Swapping side chains on a minibinder for a mannose PTS protein

The target is the mannose-specific EIIBCA component of a phosphotransferase system (PTS) from the Terrabacteria group, possibly just one domain of it: MYIVGVTSCSTGIAHTYMAAEAIKKAAKKLGYKAKVETQGSIGIENKLSKTDIEGADLIIIATDVSMREPERFQGHKVFNCSTEKFIKNRDQALQEAIEFFS

The starting design is a 93-residue minibinder: SEEEDEELLEEIIEDSMNLVRSVARRYIRRNPNASDEDLVEFFYKLMREFMYSYAYILYPDNPEFQRLVKEYFRENRRDIIEWIKELIREIRQ

Computed backbone of the complex, before any changes:
């Protein structure tokens, strides 16, 4: 199973990276591969390609602001949530995302 | 209890340090000419934001523990800065 994500936050710099780490750790615990694009204070990192998005089994948008380049996801089913959802309980948040796509 | 608070604090510190390491490796790679002084200032701010955010998000109903985390950060500034300096040296090797 291949999970892709985008994280971004409106205030401070921490939530973007905290949420990205939470997604990756929750995926790793289940033996899943994950790539998470962060749109944070040090710029866009791990930017998702068209191949990444088209090949993903789960697409997670964990953002507190409108993400950049949202048109990349037009026509794709996405799980939208806040950054705090994954930070509070990463394993529960991932289970909810899995159920959303099932 | 003091033992429970110490365990929770240690977890926040460890998780925050791991996030700082991850960001630092990527930031220094993208900014190889950044001065060490600027890097220390940035990573110190980042460590504060991670620790405080964890305290507020994970323990929203425990203001005494939140205060303990903030006090730890402020009272241990010298040790945190020394750790950041060592991290920068390690990454630049």
């Amino acid at each position: 199973m291949y999970i892709v994500g985008v994280t971004s936050c409106s205030t401070g710099i921490a939530h973007t990276y905290m949420a990205a780490e939470a997604i990756k750790k929750a995926a790793k615990k289940l033996g899943y591969k994950a790539k998470v694009e962060t749109q944070g204070s040090i710029g866009i990192e791990n930017k998702l390609s068209k191949t990444d998005i088209e090949g993903a089994d789960l697409i997670i948008i964990a953002t507190d602001v409108s993400m950049r380049e949202p048109e990349r996801f037009q026509g794709h089913k996405v799980f939208n949530c806040s950054t705090e959802k994954f930070i509070k309980n990463r394993d529960q948040a991932l289970q909810e995302a899995i159920e959303f796509f099932s | 209890s003091e033992e429970e608070d110490e365990e929770l604090l240690e977890e926040i510190i460890e998780d925050s340090m791991n996030l700082v390491r991850s960001v630092a490796r990527r930031y220094i790679r993208r900014n190889p000419n950044a001065s060490d002084e600027d890097l220390v200032e940035f990573f110190y701010k980042l460590m504060r934001e991670f620790m405080y955010s964890y305290a507020y998000i994970l323990y929203p109903d425990n203001p005494e523990f939140q205060r303990l985390v903030k006090e730890y950060f402020r009272e241990n500034r010298r040790d945190i800065i020394e750790w950041i300096k060592e991290l920068i040296r390690e990454i630049r090797q």

The site combines a helical face of the target (A14, H15, Y17, M18, E21) with the loop residue I13, a loop carrying I42 and E45, and a helix carrying E84, I87 and K88. Two binder helices lie across it. All structures and binding effects here are computed, and none are measured. Each trial modifies the template, meaning the best design so far.

The first trial swaps L to P at position 46 and L to V at position 58. In the binder's second helix, L46 rests on the target's I13 and L58 on its K88. The result is likely a far poorer binder than the template. P46 still meets I13 and V58 shifts to I87, but the binder's L19 loses the target's M18 and E21. Proline disrupts helices, making it the natural suspect, though the swaps are not tested apart.

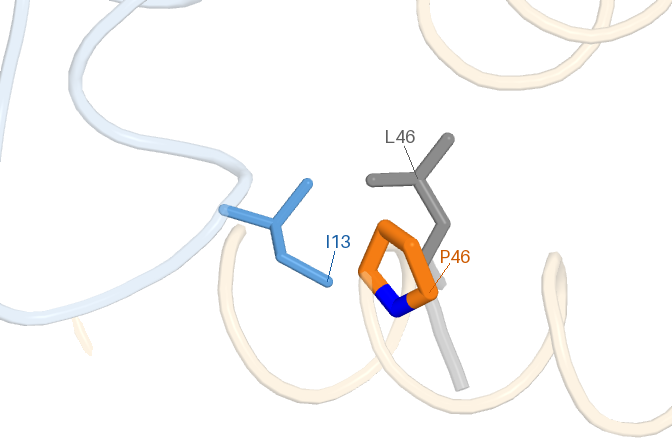
L to P at position 46 beside the target's I13, with the old side chain gray, the new one orange and target residues blue. These views use one predicted model apiece and draw its polar contacts as dashes; some don't hold up in repeat predictions, and the text doesn't count them.

Next come E to V at position 49 and F to W at position 50. The binder's E49 hydrogen-bonds to the backbone of the target's I13, while F50 lies against A14, Y17 and M18. The predicted effect on affinity is strongly detrimental. No reliable bound arrangement emerges. Tryptophan may be too bulky here, and valine's side chain cannot hydrogen-bond.

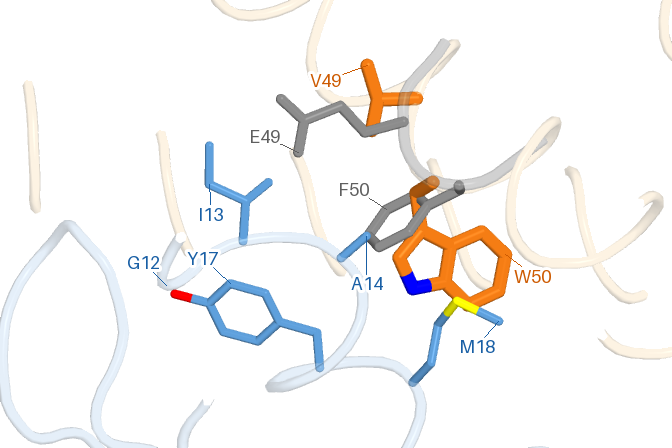
F to W at position 50 and E to V at position 49, near the target's I13, A14, Y17 and M18.

Another pairing is R to K at position 26 with L to Y at position 46. R26, in the first helix, forms a salt bridge with the target's E45, and L46 touches I13. After these swaps, the predicted affinity is much lower. The binder has no dependable placement. Since lysine preserves the charge, crowding by tyrosine seems the likelier cause, but either could contribute.

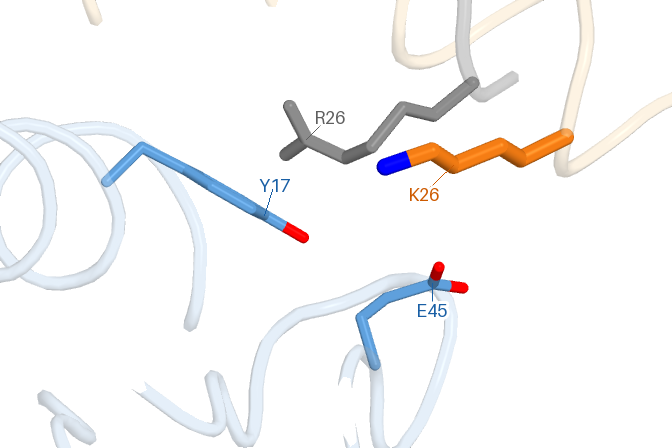
R to K at position 26, with the target's Y17 and E45.

Now R to Q at position 26 is tried alone, replacing that same partner of E45. Honestly, this mutant looks like an improvement in the prediction. Q26 gives up the salt bridge but lies against the target's I42 and E45, and the binder's V23 also reaches I42. A shorter, neutral side chain may let the helix settle against this loop. This becomes the template.

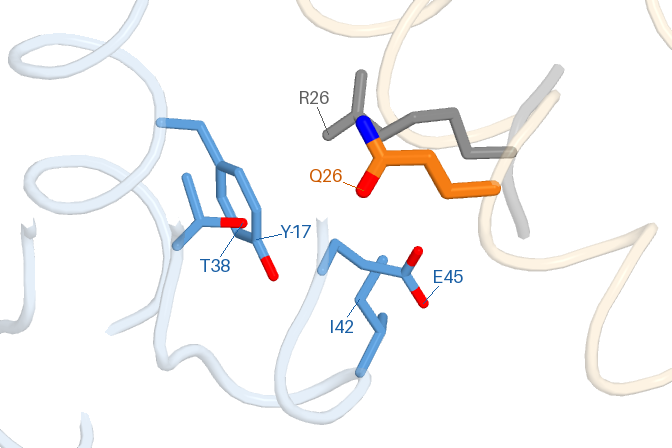
R to Q at position 26, with the target's Y17, I42 and E45.

The next swap is Y to V at position 54, where the binder's ring rests on the target's M18. The complex is predicted to hold together much less tightly than the template's. Valine only grazes M18, and the binder's L19 and V23 lose contacts too. A small, branched side chain probably cannot span the gap.

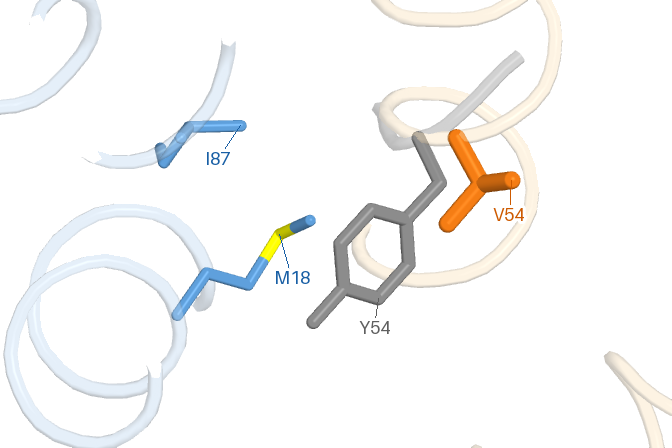
Y to V at position 54, with the target's M18 and I87.

E to Q at position 49 then joins F to M at position 50. E49 sits against the target's I13, and F50 covers A14, Y17 and M18. This is likely a much poorer binder than the template. Q49 hydrogen-bonds to the backbone of I13 and A14, but M50 misses Y17, and the binder's V23 and F42 lose I42. The new bonds apparently do not repay the lost packing.

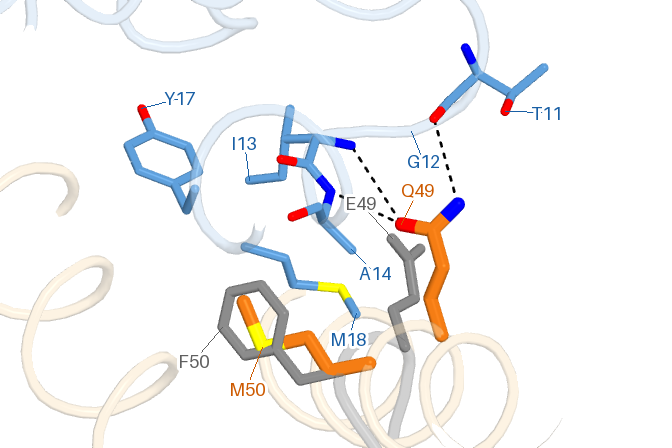
F to M at position 50 and E to Q at position 49, near the target's I13, A14, Y17 and M18.

In the first helix, the next trial swaps N to D at position 18 and S to K at position 22. Neither old residue consistently touches the target. The expected effect on affinity is beneficial. D18 stays out of contact, while K22 forms a salt bridge with the target's E21, despite lying near the positive K24. That bridge is a plausible reason, though D18 could help by stabilizing the binder's helix. Both swaps join Q26 in the template.

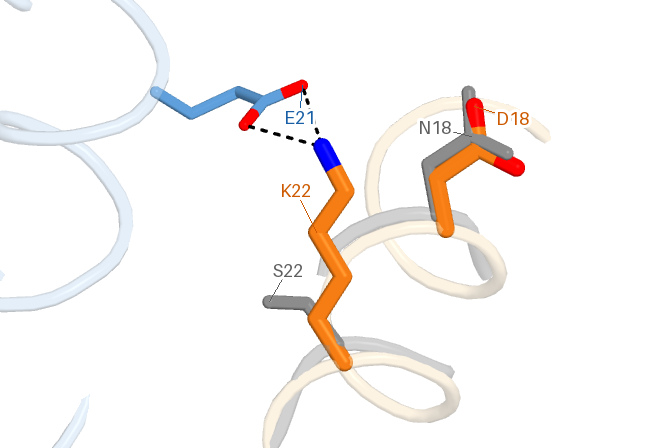
S to K at position 22 and N to D at position 18, with the target's E21.

F to I at position 50 replaces the ring lying over the target's A14, Y17 and M18. After this swap, the predicted affinity is about the same. I50 keeps only M18, while the binder's L46 picks up A14, perhaps compensating. The ring seems dispensable, and the template stays as it is.

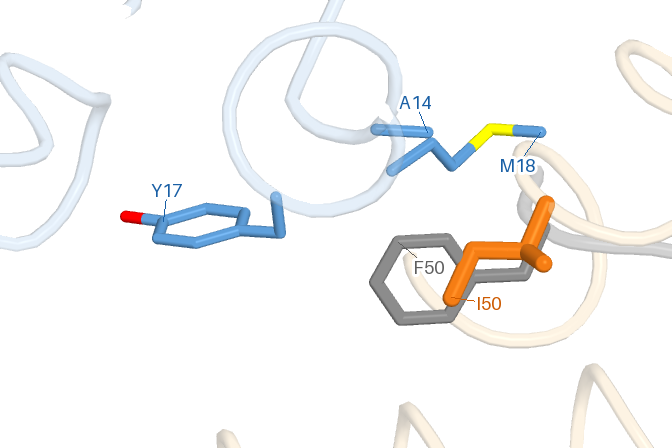
F to I at position 50, with the target's A14, Y17 and M18.

R to K at position 30 comes with E to Q at position 49. R30 hydrogen-bonds to the backbone of the target's I42 and I44 and forms a salt bridge with E45. E49 now only brushes G12, I13 and A14. Honestly, the modelled mutant looks like a step backward. K30 keeps the bridge and the I42 bond but drops the I44 bond, while Q49 stays marginal. This trial alone cannot say which swap matters.

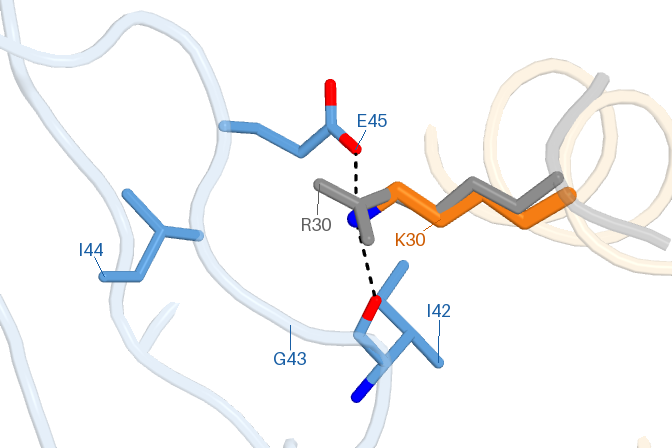
R to K at position 30, with the target's I42, G43, I44 and E45.

Y to F at position 54 removes the hydroxyl from a ring touching the target's M18 and I87. The variant is predicted to bind about as tightly as the template, which keeps Y54. F54 holds M18, though not I87. Set beside the valine result, this suggests that the ring's bulk matters more than its hydroxyl.

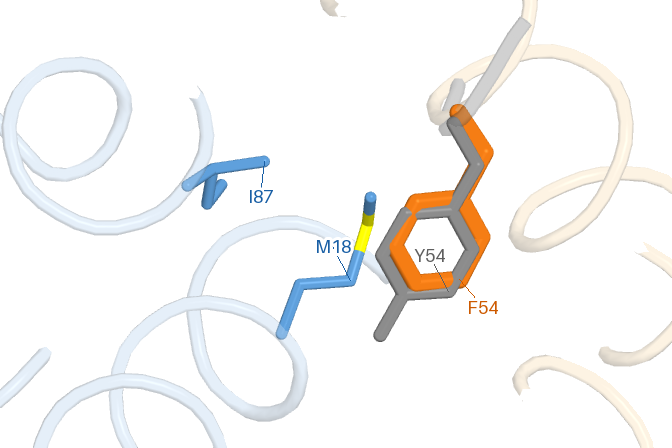
Y to F at position 54, with the target's M18 and I87.

R to K at position 30 returns alone, replacing the arginine that grips the target's I42 to E45 loop. It is likely on par with the template, so R30 stays. K30 retains both backbone bonds and the salt bridge. The earlier paired loss therefore points to Q49 or to the combination, although position 49's faint contacts do not explain why.

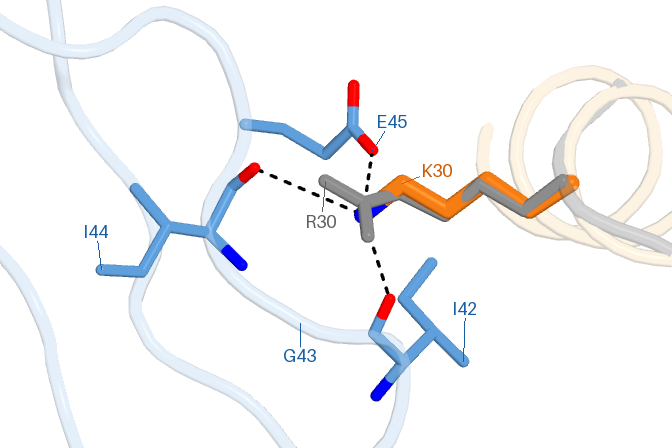
R to K at position 30 on its own, with the target's I42, G43, I44 and E45.

V to I at position 20, in the first helix, is paired with A to V at position 34, in a binder loop. Neither has a lasting target contact. The computed effect on affinity is severely detrimental. The new residues also stay off the target, yet the binder's L19 loses M18, and its D15 loses a salt bridge with K25. Extra bulk may disturb the binder's own packing and shift its helices.

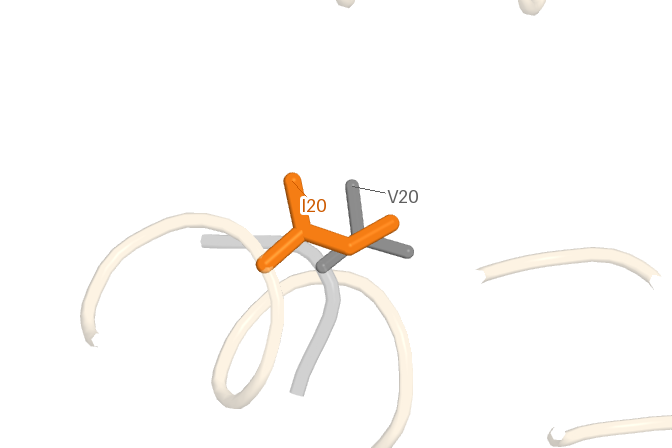
V to I at position 20, with no target residue close enough to draw.

Y to Q at position 27 changes a binder residue leaning on the target's I42. After this swap, the expected affinity is essentially unchanged. Q27 leans on I42 too, so this contact apparently needs no ring. The template keeps Y27.

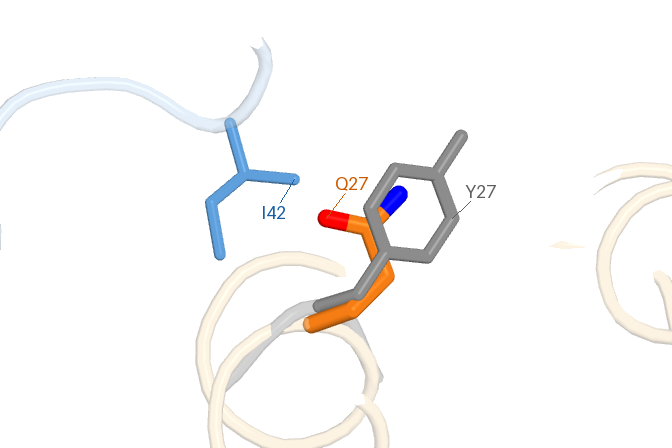
Y to Q at position 27, with the target's I42.

Next are F to L at position 42 and L to K at position 46. The binder's F42 touches the target's I13 and I42, and L46 shares I13. Honestly, the prediction looks like a big step backward. No convincing bound structure appears. Shrinking one side chain and charging the other probably spoils the hydrophobic cover for those isoleucines, though their shares are unknown.

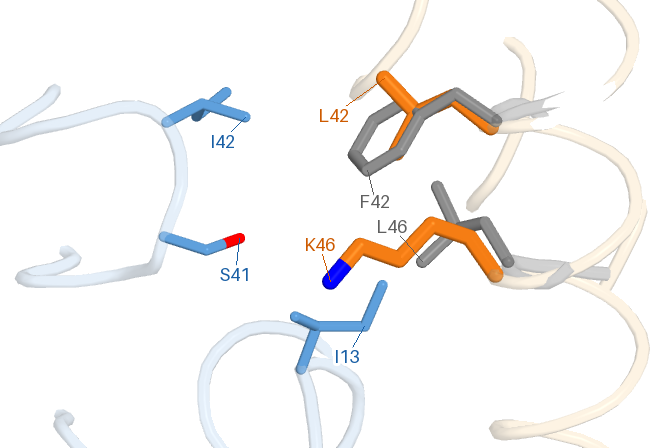
F to L at position 42 and L to K at position 46, overlaid on the template's pose near the target's I13, S41 and I42.

I to Q at position 57 alters a binder residue nestled among the target's H15, E84, I87 and K88. The modelled complex is far less tightly bound than the template's. Q57 gains a hydrogen bond to E84 but loses H15. Despite its charged neighbors, this spot seems to reward nonpolar packing.

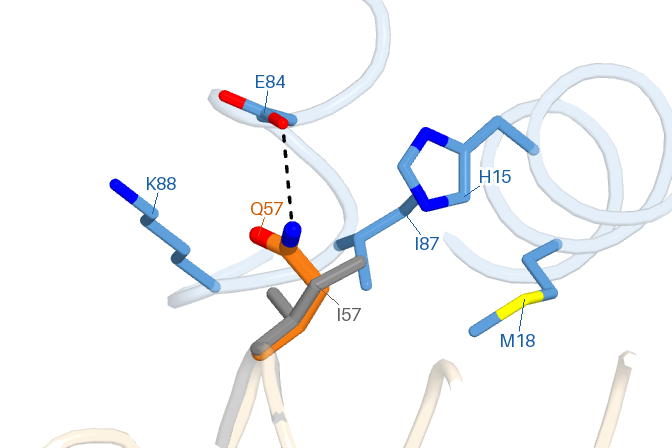
I to Q at position 57, with the target's H15, E84, I87 and K88.

K to R at position 22 is combined with E to R at position 49. K22 pairs with the target's E21, and E49 skims G12, I13 and A14. This is likely a far poorer binder than the template. Its placement on the target is uncertain. Reversing the charge at 49 may be costly, or R22 may sit badly beside the target's K24.

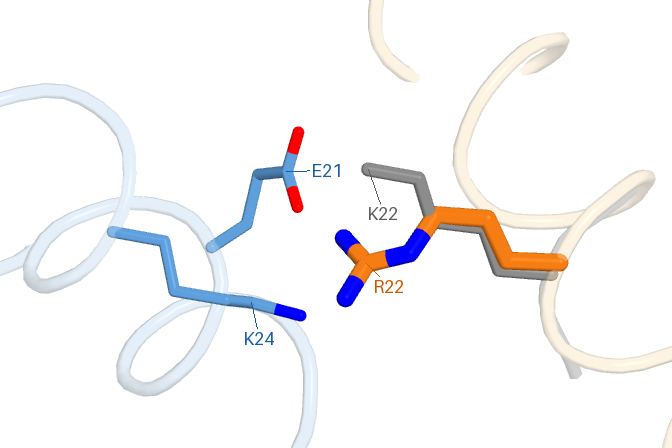
K to R at position 22, overlaid on the template's pose near the target's E21 and K24.

The best design overall, predicted to bind better than the start, carries N to D at position 18, S to K at position 22 and R to Q at position 26: SEEEDEELLEEIIEDSMDLVRKVARQYIRRNPNASDEDLVEFFYKLMREFMYSYAYILYPDNPEFQRLVKEYFRENRRDIIEWIKELIREIRQ

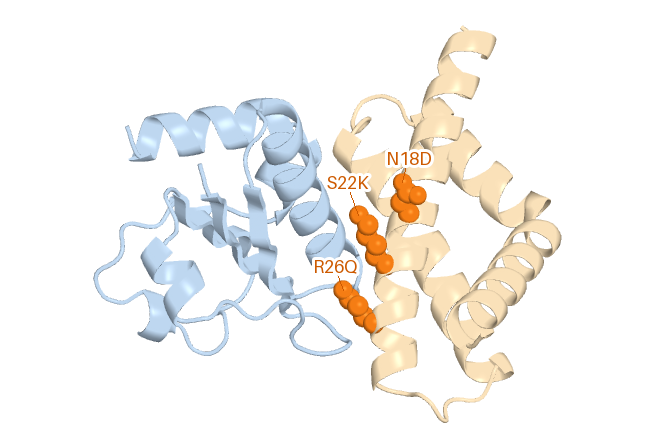
The final complex, with the target pale blue, the binder pale orange and the changed side chains as orange spheres.

For this target, the predictions favor a hydrophobic center with polar edges. The binder's F42 and L46 cover the target's I13, while L19, V23 and F50 lie along Y17 and M18, with isoleucine also tolerated at 50. The clearest needs are an aromatic ring at 54 against M18 and a nonpolar side chain such as isoleucine at 57.

At the edges, the predictions favor glutamine at 26 beside the target's I42, lysine at 22 facing E21 (tested only with D18), and arginine or lysine at 30 for E45 and the nearby backbone. Position 27 accepts tyrosine or glutamine. They argue against shrinking 54 to valine or trading packing for a hydrogen bond at 57. Every variant that changes L46 or E49 fares worse, as does the one enlarging V20 and A34, but these all involve paired swaps, so the blame on any single position remains tentative.